# An antibody Fv at the surface of a PadR regulator

The starting design is an antibody Fv set against a PadR family transcriptional regulator from Planctomycetota, whose sequence here may be a single domain. Every structure and effect below is a prediction, and no binding measurements are involved.

Target sequence: MPPRMADKLERDLSVGTAWLVVLAVIAGADEAIHGYEIARRLADDAPEGLSFKQGTLYPMLRAMEADGLIRSSLVPSTEGPARKCFVLTPDGRRVLSAWTDTWRRTSRWVNRIVGGLDAGR

Starting design: VH: QVQLQESGPGLVAPSQSLSITCTVSGFSLTDFNLNWVRQPPGKGLEWLGMIEFDGDESYNSALKSRLSISKDNSKSQVFLKMNSLHTDDTARYYCARDGDGIFDYWGQGTTVTVSS VL: DIVLTQSPASLSASVGETVTITCRASGNEFVDVAWYQQKQGKSPQLLVYYNSALADGVPSRFSGSGSGTQYSLKINSLQPDDFGSYYCQHDYDGQVTFGGGTKLEIK

Predicted structure:
Amino acid sequence: MPPRMADKLERDLSVGTAWLVVLAVIAGADEAIHGYEIARRLADDAPEGLSFKQGTLYPMLRAMEADGLIRSSLVPSTEGPARKCFVLTPDGRRVLSAWTDTWRRTSRWVNRIVGGLDAGR
Amino acid sequence: QVQLQESGPGLVAPSQSLSITCTVSGFSLTDFNLNWVRQPPGKGLEWLGMIEFDGDESYNSALKSRLSISKDNSKSQVFLKMNSLHTDDTARYYCARDGDGIFDYWGQGTTVTVSS
Amino acid sequence: DIVLTQSPASLSASVGETVTITCRASGNEFVDVAWYQQKQGKSPQLLVYYNSALADGVPSRFSGSGSGTQYSLKINSLQPDDFGSYYCQHDYDGQVTFGGGTKLEIK
């Protein structure tokens, strides 16, 4: 596969799913979660080309807070400055639920179509 | 106790390369990003680049073609390389720890003079 | 790239005075601003982060404020130990930028 076409597909999926996966990681945390830990959890098993580097993740978190989906707070640290940690707002939880439902419907539809290729074998 | 210390060549000729080592202690390079900052005599601070905890690199866009940052997590060392030196690269070079865009610990810096 | 314009470039003040240093961002997006103090011959030291949080050990006579494109560092009741240079800093889109600096000299 030409590298340019593969890069485009992965970039489009990354853009379309980025906020969903970030919201899901924040929702799944037992307590307010720091951006470094969000990045660490997202890096596990991440597809090639999907990156949540500091230069990408933190602007995204700021945009999500500006849109009212998450809220930040400063959590004291014994080893340096207080850390900025995040939780979902009520609006963030509603958006996460709606996008999760949309993703489930979309992925089932896609899987049926591509699974039809395997079944016709 | 968090510490950072830079070690560099002192004097370097123009057109040559600069190599500086930052040795850290009191924390792991797998938990924090590491930044390089320089300061020419009598002037302000200029960010050069960073290496993230996972090894990804970012560079000042104006200097990117001349810079390379790498690290050895097991030796607690971060390396700065700058090619094609000019006398304008004369500065004090610092490394600084970064956990969230905040540079909370700095090394003492090492002075590099670029002169023939 | 966001440019930080710091003013004034230099400032002379007496012990006991209050001074304010400003930092203006060129962009139209909010960023978190940190402030560093650099005494002559020393490394920079973190003073304020996230616009207004004080680093450990920083006296309460220092305060940071601001939002949007305008940020300030205020020093109440200047002490002899406060002279030196001050820098603002932000991280935006993977580029770290420092302000040009403010040299604070005690009269």
């Amino acid at each position: 596969m030409p590298p340019r076409m593969a890069d485009k597909l992965e970039r489009d999926l990354s853009v379309g799913t980025a906020w969903l996966v970030v919201l899901a990681v924040i929702a799944g945390a037992d307590e307010a979660i720091h951006g470094y830990e969000i990045a660490r959890r997202l890096a596990d098993d991440a597809p090639e080309g999907l990156s949540f580097k500091q230069g990408t993740l933190y602007p995204m978190l700021r945009a999500m807070e500006a849109d009212g989906l998450i809220r930040s707070s400063l959590v004291p640290s014994t080893e340096g400055p207080a850390r900025k940690c995040f939780v979902l707002t009520p609006d963030g939880r509603r958006v996460l639920s709606a996008w999760t439902d949309t993703w489930r419907r979309t992925s089932r539809w896609v899987n049926r179509i591509v699974g039809g290729l395997d079944a016709g074998r | 106790q968090v510490q950072l210390q830079e070690s560099g060549p002192g004097l370097v000729a123009p057109s040559q390369s600069l190599s500086i080592t930052c040795t850290v202690s009191g924390f792991s390079l797998t938990d924090f990003n590491l930044n390089w900052v320089r300061q020419p005599p009598g002037k302000g601070l200029e960010w050069l680049g960073m290496i993230e905890f996972d090894g990804d690199e970012s560079y000042n866009s104006a200097l990117k073609s001349r810079l390379s940052i790498s690290k050895d997590n097991s030796k607690s060392q971060v390396f700065l390389k700058m090619n094609s030196l000019h006398t304008d690269d004369t500065a004090r070079y610092y490394c600084a720890r970064d956990g969230d865009g905040i540079f909370d610990y700095w090394g003492q810096g090492t002075t590099v003079t670029v002169s023939s | 790239d966001i440019v930080l314009t710091q003013s004034p470039a230099s400032l002379s003040a007496s012990v006991g005075e209050t001074v304010t240093i400003t930092c203006r961002a060129s962009g139209n997006e909010f960023v978190d601003v940190a402030w560093y103090q650099q005494k002559q011959g020393k490394s920079p030291q973190l003073l304020v982060y996230y616009n207004s949080a004080l680093a450990d050990g920083v006296p309460s006579r220092f305060s940071g404020s601001g939002s949007g494109t305008q940020y300030s560092l205020k020093i109440n009741s200047l002490q002899p130990d406060d002279f030196g240079s001050y820098y603002c800093q932000h991280d935006y889109d993977g580029q770290v930028t420092f302000g040009g600096g403010t040299k604070l000299e005690i009269k």

Residues are numbered sequentially along each chain, without an antibody numbering scheme. Binder residues are labelled heavy or light.

The heavy chain meets the target's helical residues Tyr36, Gln54 and Tyr58 and reaches its loop at Glu79 and Pro81. The light chain lies against target Pro81, Ala82, Leu74 and Lys84, with CDR-L3 extending to target Gln54 and Arg62. Each variant is built on, and compared with, the parent sequence, meaning the best design so far.

## The loops around the target's helices

What follows from lysine in place of heavy Met50, together with tyrosine in place of heavy Phe53? In CDR-H2, the methionine grazes target Gln54 and the phenylalanine rests on target Tyr36.

Result: By the model, binding is about as likely as before, and the parent sequence stays. The lysine remains marginal, while the tyrosine keeps the packing and adds a hydrogen bond to the Tyr36 backbone, with no net benefit from the pair.

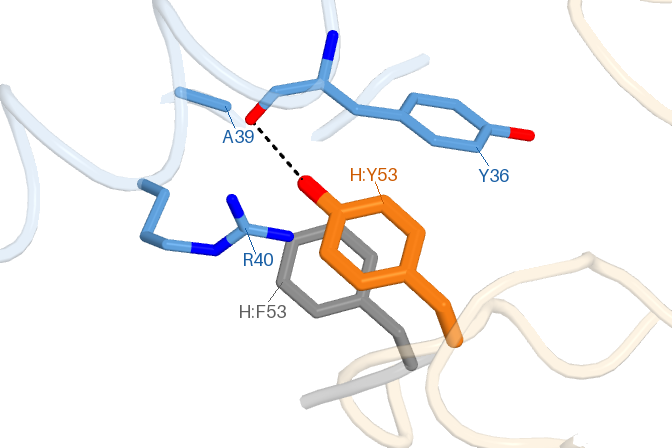
Tyrosine in place of heavy Phe53 near target Tyr36, Ala39 and Arg40, with the old side chain gray, the new one orange and the target blue. Only one of the repeated predictions is pictured each time, with dashes for its possible hydrogen bonds; the text counts only contacts that most of the models share.

How does threonine do in place of light Asp93? This CDR-L3 aspartate only brushes target Gly55 and Pro59.

Result: The variant is more likely to bind, by the model, and becomes the parent sequence. Threonine itself makes little contact, but light Asp91 gains a salt bridge to target Arg62, and light Tyr92 settles against target Gln54 and Gly55. Removing a nearby negative charge may help the loop seat itself.

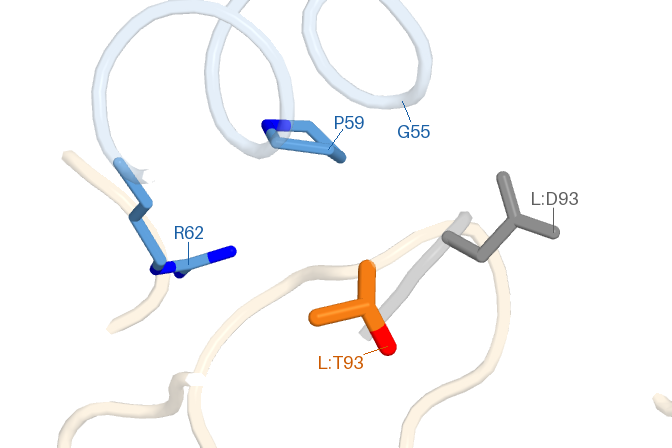
Threonine in place of light Asp93, with target Gly55, Pro59 and Arg62.

What about tyrosine in place of heavy Phe32, a CDR-H1 residue at the fringe of target Tyr36?

Result: The predicted chance of binding hardly moves, so the substitution is left behind. The tyrosine hydrogen-bonds to target Glu79, but such a bond may only replace one with water.

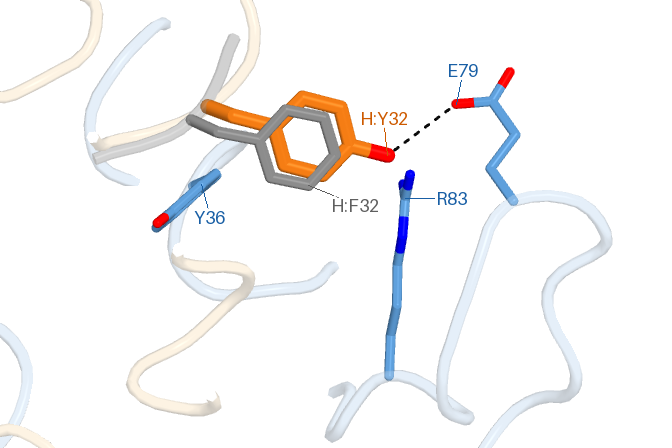
Tyrosine in place of heavy Phe32, with target Tyr36, Glu79 and Arg83.

What does tryptophan do in place of heavy Asp56, which lies against target Lys53 in CDR-H2?

Result: The model finds this variant far less likely to bind, and it is dropped. It has no reliable placement on the target, so its contacts cannot be read. A small acid plausibly suits the lysine better than a bulky, neutral ring system.

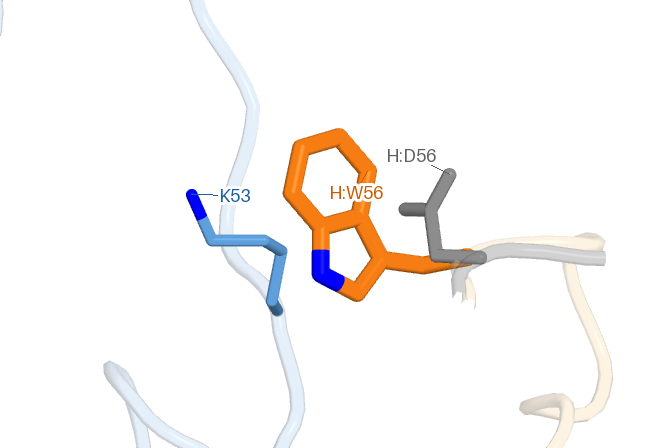
Tryptophan in place of heavy Asp56, with target Lys53.

## Around target Arg62, Tyr36 and Arg40

What changes with tyrosine in place of light Phe30, the CDR-L1 ring resting on target Arg62?

Result: Binding is predicted to be about equally likely, and the parent sequence stands. Tyrosine packs against target Arg62 and Ala66, and its backbone hydrogen-bonds to the arginine. Meanwhile the light Asp91 salt bridge and light Tyr92 packing disappear, so gains and losses may cancel.

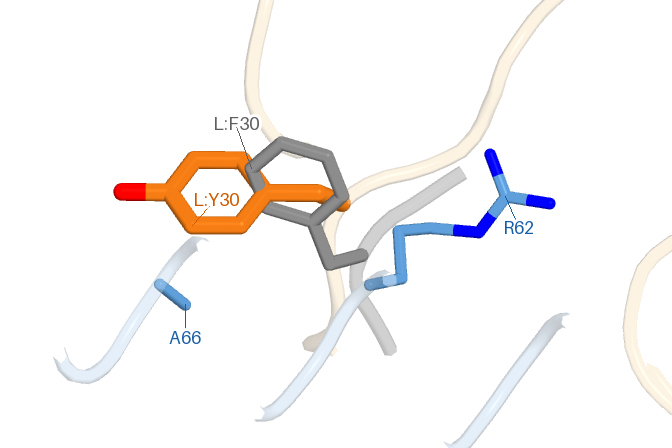
Tyrosine in place of light Phe30, with target Arg62 and Ala66.

How does the design respond to histidine in place of heavy Phe53, plus leucine in place of heavy Asp98? The phenylalanine contacts target Tyr36 and Gln54, and the backbone of the CDR-H3 aspartate hydrogen-bonds to Tyr36.

Result: Binding becomes much less likely, by the model, and both are discarded. No dependable complex emerges. Both substitutions could disturb the surroundings of Tyr36, but their effects cannot be separated.

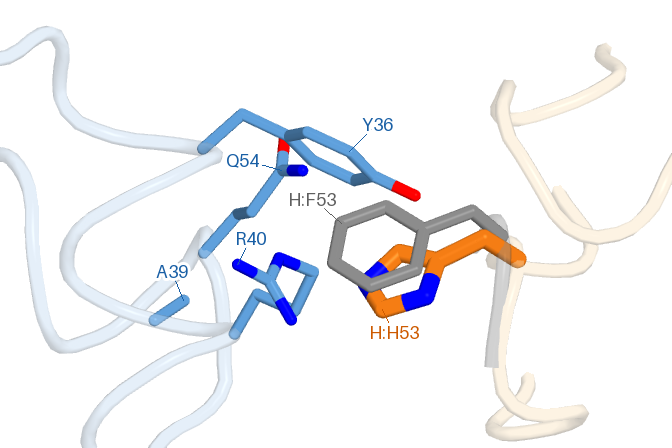
Histidine in place of heavy Phe53, with target Tyr36, Ala39, Arg40 and Gln54.

What happens with alanine in place of heavy Asp31, which forms a salt bridge from CDR-H1 to target Arg40?

Result: The model sees little difference, and aspartate stays. Alanine only skims target Tyr36, while heavy Phe53 now packs against Arg40 and light Gly94 makes a backbone hydrogen bond with target Gly55. The salt bridge appears dispensable, perhaps because these contacts compensate.

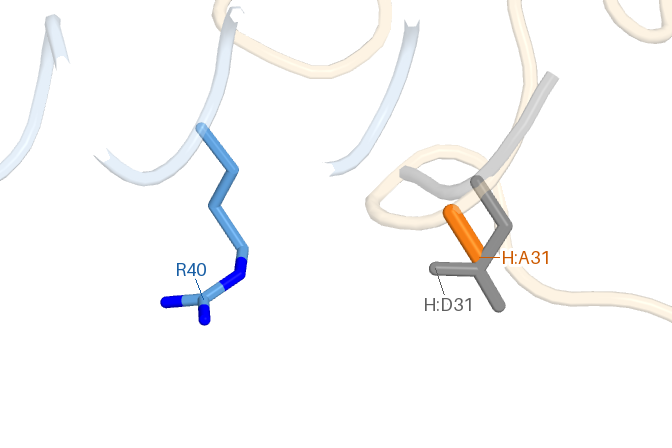
Alanine in place of heavy Asp31, with target Arg40.

What is the effect of threonine in place of light Tyr92? The ring covers target Gln54 and Gly55, and the residue's backbone hydrogen-bonds to target Arg62.

Result: This variant is less likely to bind, by the model, and is set aside. Threonine keeps no lasting contact, and the light Asp91 salt bridge goes too. The light Tyr30 variant loses that bridge and the ring's packing without harm, so those losses alone are an incomplete explanation.

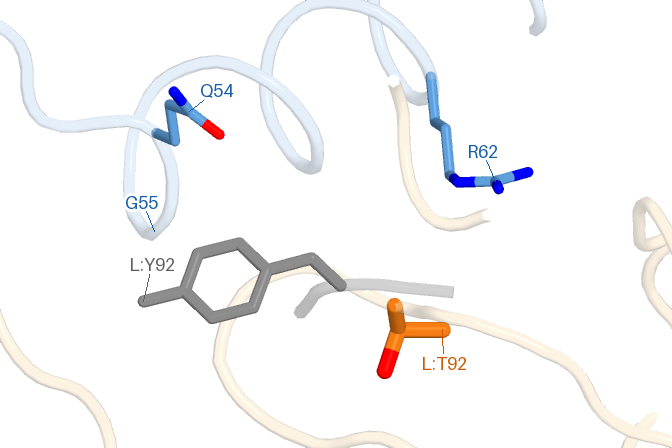
Threonine in place of light Tyr92, with target Gln54, Gly55 and Arg62.

## The target's loop and strand from Glu79 to Lys84

What comes of threonine in place of heavy Asp54, combined with tyrosine in place of heavy Gly99? The aspartate has no persistent target contact, and the CDR-H3 glycine just reaches target Tyr36.

Result: The model rates the pair more likely to bind, and both enter the parent sequence. Threonine stays clear of the target. Tyrosine packs against target His34, Tyr36 and Arg83 and hydrogen-bonds to the histidine and arginine. Filling the space beside the glycine is a plausible cause, though neither substitution is tested alone.

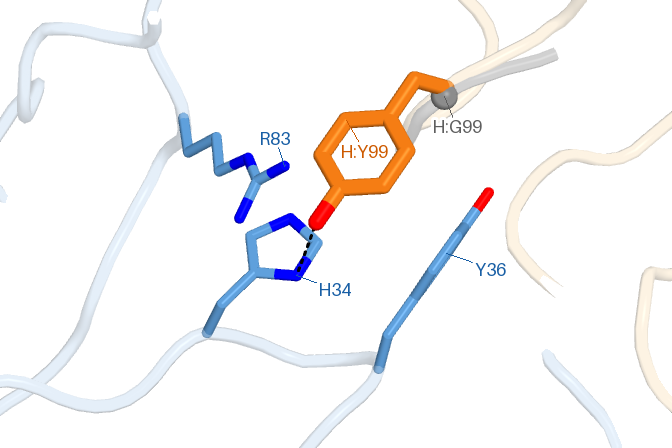
Tyrosine in place of heavy Gly99, with target His34, Tyr36 and Arg83.

What if phenylalanine stands in place of light Asp32, and arginine in place of light Tyr49? The CDR-L1 aspartate forms salt bridges with target Arg62 and Lys84. The framework tyrosine lies on target Pro81 and Ala82 and hydrogen-bonds to the Ala82 backbone.

Result: The predicted likelihood of binding falls sharply, and the pair is rejected. The model cannot place the Fv with confidence. An acid and an aromatic contact are removed together beside a positively charged patch, and this variant cannot show which matters more.

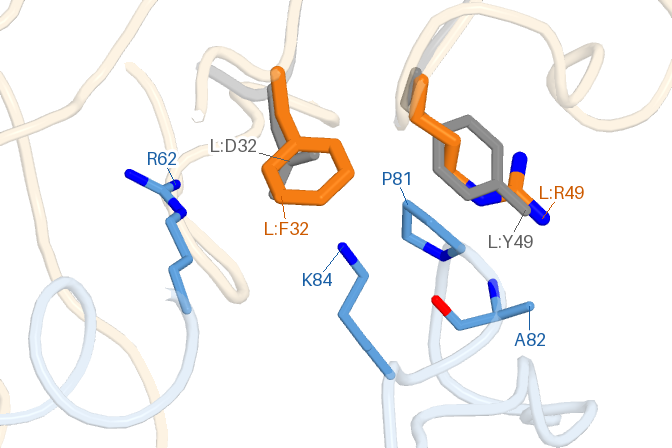
Arginine in place of light Tyr49 and phenylalanine in place of light Asp32, laid onto the earlier design's pose with target Arg62, Pro81, Ala82 and Lys84.

How does valine fare in place of heavy Tyr99, with its packing on target His34, Tyr36 and Arg83 and its hydrogen bonds to His34 and Arg83?

Result: Valine makes binding more likely, by the model, and is carried forward. It packs against target Pro81 and Arg83, while heavy Asn33 gains packing on target Tyr36. The tyrosine's hydrogen bonds seem unnecessary, and a compact nonpolar group may fill this space more comfortably.

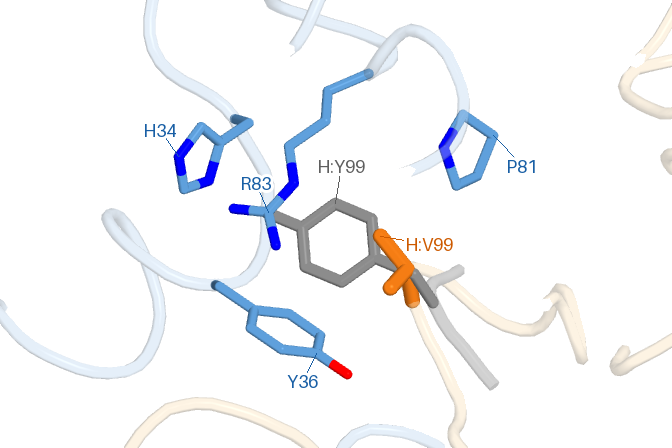
Valine in place of heavy Tyr99, with target His34, Tyr36, Pro81 and Arg83.

What about leucine in place of heavy Asp104, which meets target Pro81 from the base of CDR-H3?

Result: The variant is neither more nor less likely to bind, by the model, and is not adopted. Leucine touches target Gly80 as well as Pro81, but heavy Val99 trades Pro81 for target Tyr36. Contacts seem to be redistributed without a better overall fit.

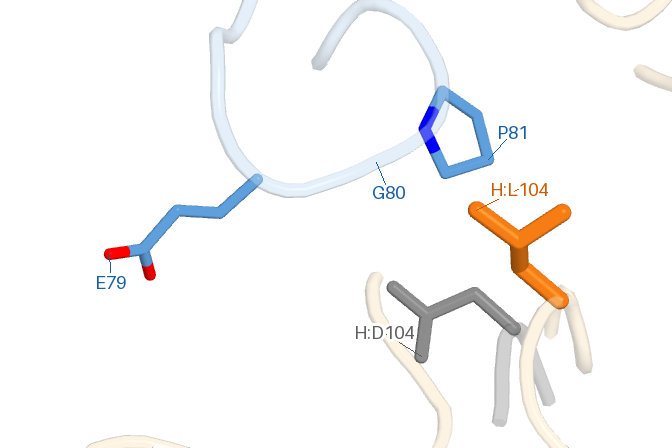
Leucine in place of heavy Asp104, with target Glu79, Gly80 and Pro81.

## Target Gln54 and the light-chain face

What does phenylalanine do in place of heavy Asn33? This CDR-H1 asparagine hydrogen-bonds to target Tyr36 and Gln54 and also packs against the tyrosine.

Result: By the model, binding is less likely, so asparagine remains. The ring contacts both target residues and the backbone bond to Tyr36 survives, but the side-chain hydrogen bonds are gone. Their loss probably outweighs a new salt bridge between heavy Asp100 and target Arg83.

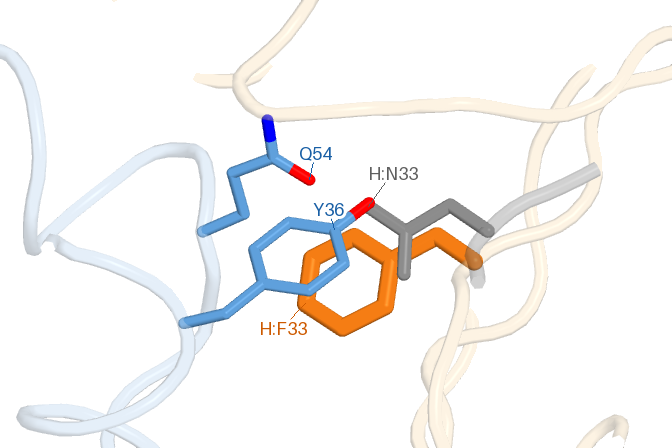
Phenylalanine in place of heavy Asn33, with target Tyr36 and Gln54.

What happens with arginine in place of light Tyr49 on its own? The tyrosine still covers target Pro81 and Ala82 and bonds to the Ala82 backbone.

Result: The model judges the variant far less likely to bind, and tyrosine is retained. Arginine merely grazes target Leu74 and Ala82, and heavy Ile102 loses its contact with Pro81. A flexible, charged chain is probably a poor substitute for a flat ring against proline. This substitution could account for the earlier pair's drop, leaving the effect of light Phe32 unknown.

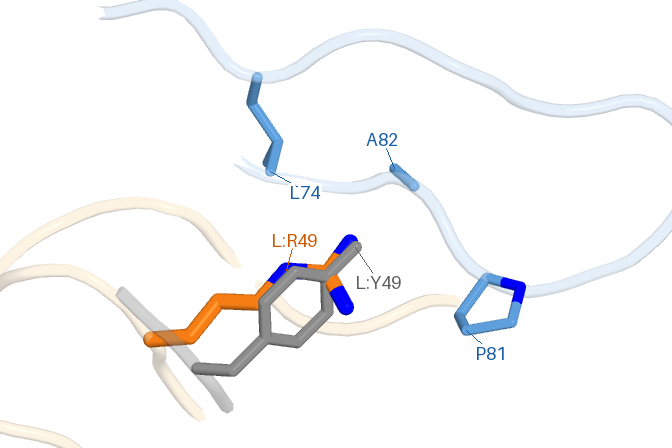
Arginine in place of light Tyr49, with target Leu74, Pro81 and Ala82.

What follows from tyrosine in place of heavy Gly101, a CDR-H3 residue in faint contact with target Gln54?

Result: The variant is more likely to bind, by the model, and takes over as the parent sequence. The ring packs against target Gln54 and Tyr58, and the tyrosine hydrogen-bonds to the backbone of target Gly55. Filling this gap seems to outweigh the costs, which include a lost heavy Asp98 backbone bond and heavy Asp31 sitting near the like charge of target Glu79.

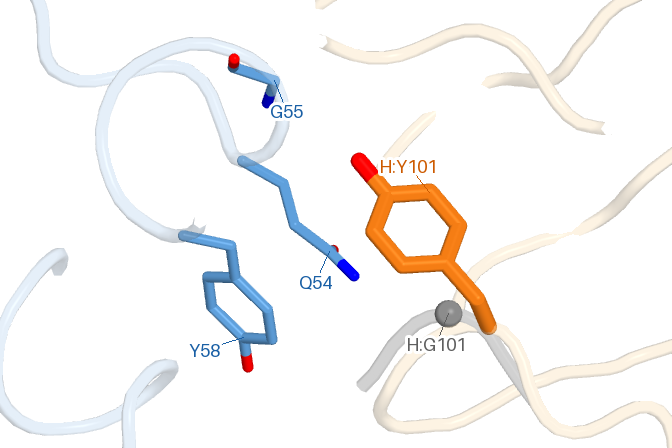
Tyrosine in place of heavy Gly101, with target Gln54, Gly55 and Tyr58.

How does asparagine do in place of light Asp32, the salt-bridge partner of target Arg62 and Lys84?

Result: The predicted chance of binding is essentially unchanged, and the parent sequence is kept. Asparagine has only slight contact with either residue, so these salt bridges appear to contribute little. The contacts do not explain why.

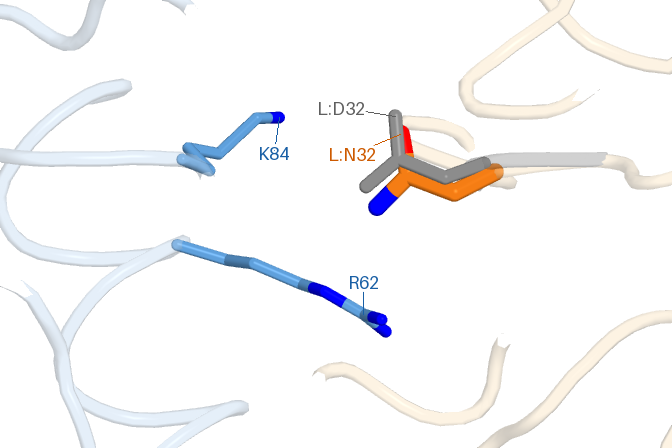
Asparagine in place of light Asp32, with target Arg62 and Lys84.

## The assembled interface

The best design overall carries threonine at light 93 and heavy 54, valine at heavy 99 and tyrosine at heavy 101. By the model, it is far more likely to bind than the starting design, and its interface is predicted with confidence.

Final design: VH: QVQLQESGPGLVAPSQSLSITCTVSGFSLTDFNLNWVRQPPGKGLEWLGMIEFTGDESYNSALKSRLSISKDNSKSQVFLKMNSLHTDDTARYYCARDVDYIFDYWGQGTTVTVSS VL: DIVLTQSPASLSASVGETVTITCRASGNEFVDVAWYQQKQGKSPQLLVYYNSALADGVPSRFSGSGSGTQYSLKINSLQPDDFGSYYCQHDYTGQVTFGGGTKLEIK

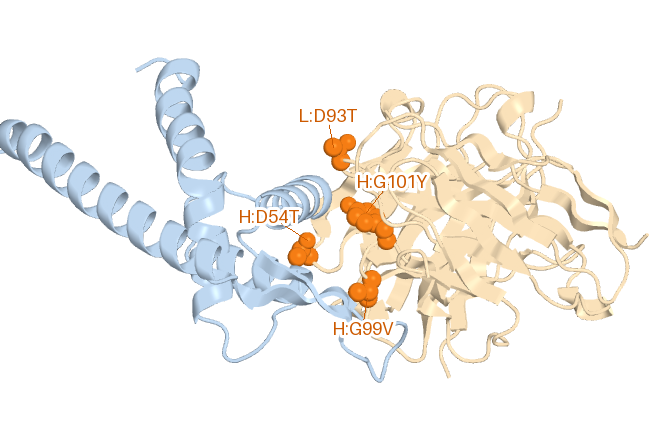
The whole final complex, with the target pale blue, the binder pale orange and the side chains that differ from the start as orange spheres.

## What this target wants

The predictions favor side chains that fill the space between CDR-H3 and the target: compact, nonpolar valine at heavy 99 against target Tyr36 and Arg83, and tyrosine at heavy 101 against target Gln54 and Tyr58. Between them, heavy Asp100 hydrogen-bonds to target His34 and Tyr58, though it is never varied.

They also favor a tyrosine at light 49 over target Pro81 and Ala82, a small hydrogen-bonding residue at heavy 33, and aspartate at heavy 56 beside target Lys53. In CDR-L3, threonine is preferred to aspartate at light 93. Tyrosine is preferred to threonine at light 92, although it is not among the final design's contacts.

The substitutions to avoid, by the model, are arginine at light 49, tryptophan at heavy 56, phenylalanine at heavy 33, threonine at light 92, and histidine at heavy 53 combined with leucine at heavy 98. Extra hydroxyls on peripheral rings bring no predicted gain, and the salt bridges of heavy Asp31 and light Asp32 can each be given up at little predicted cost.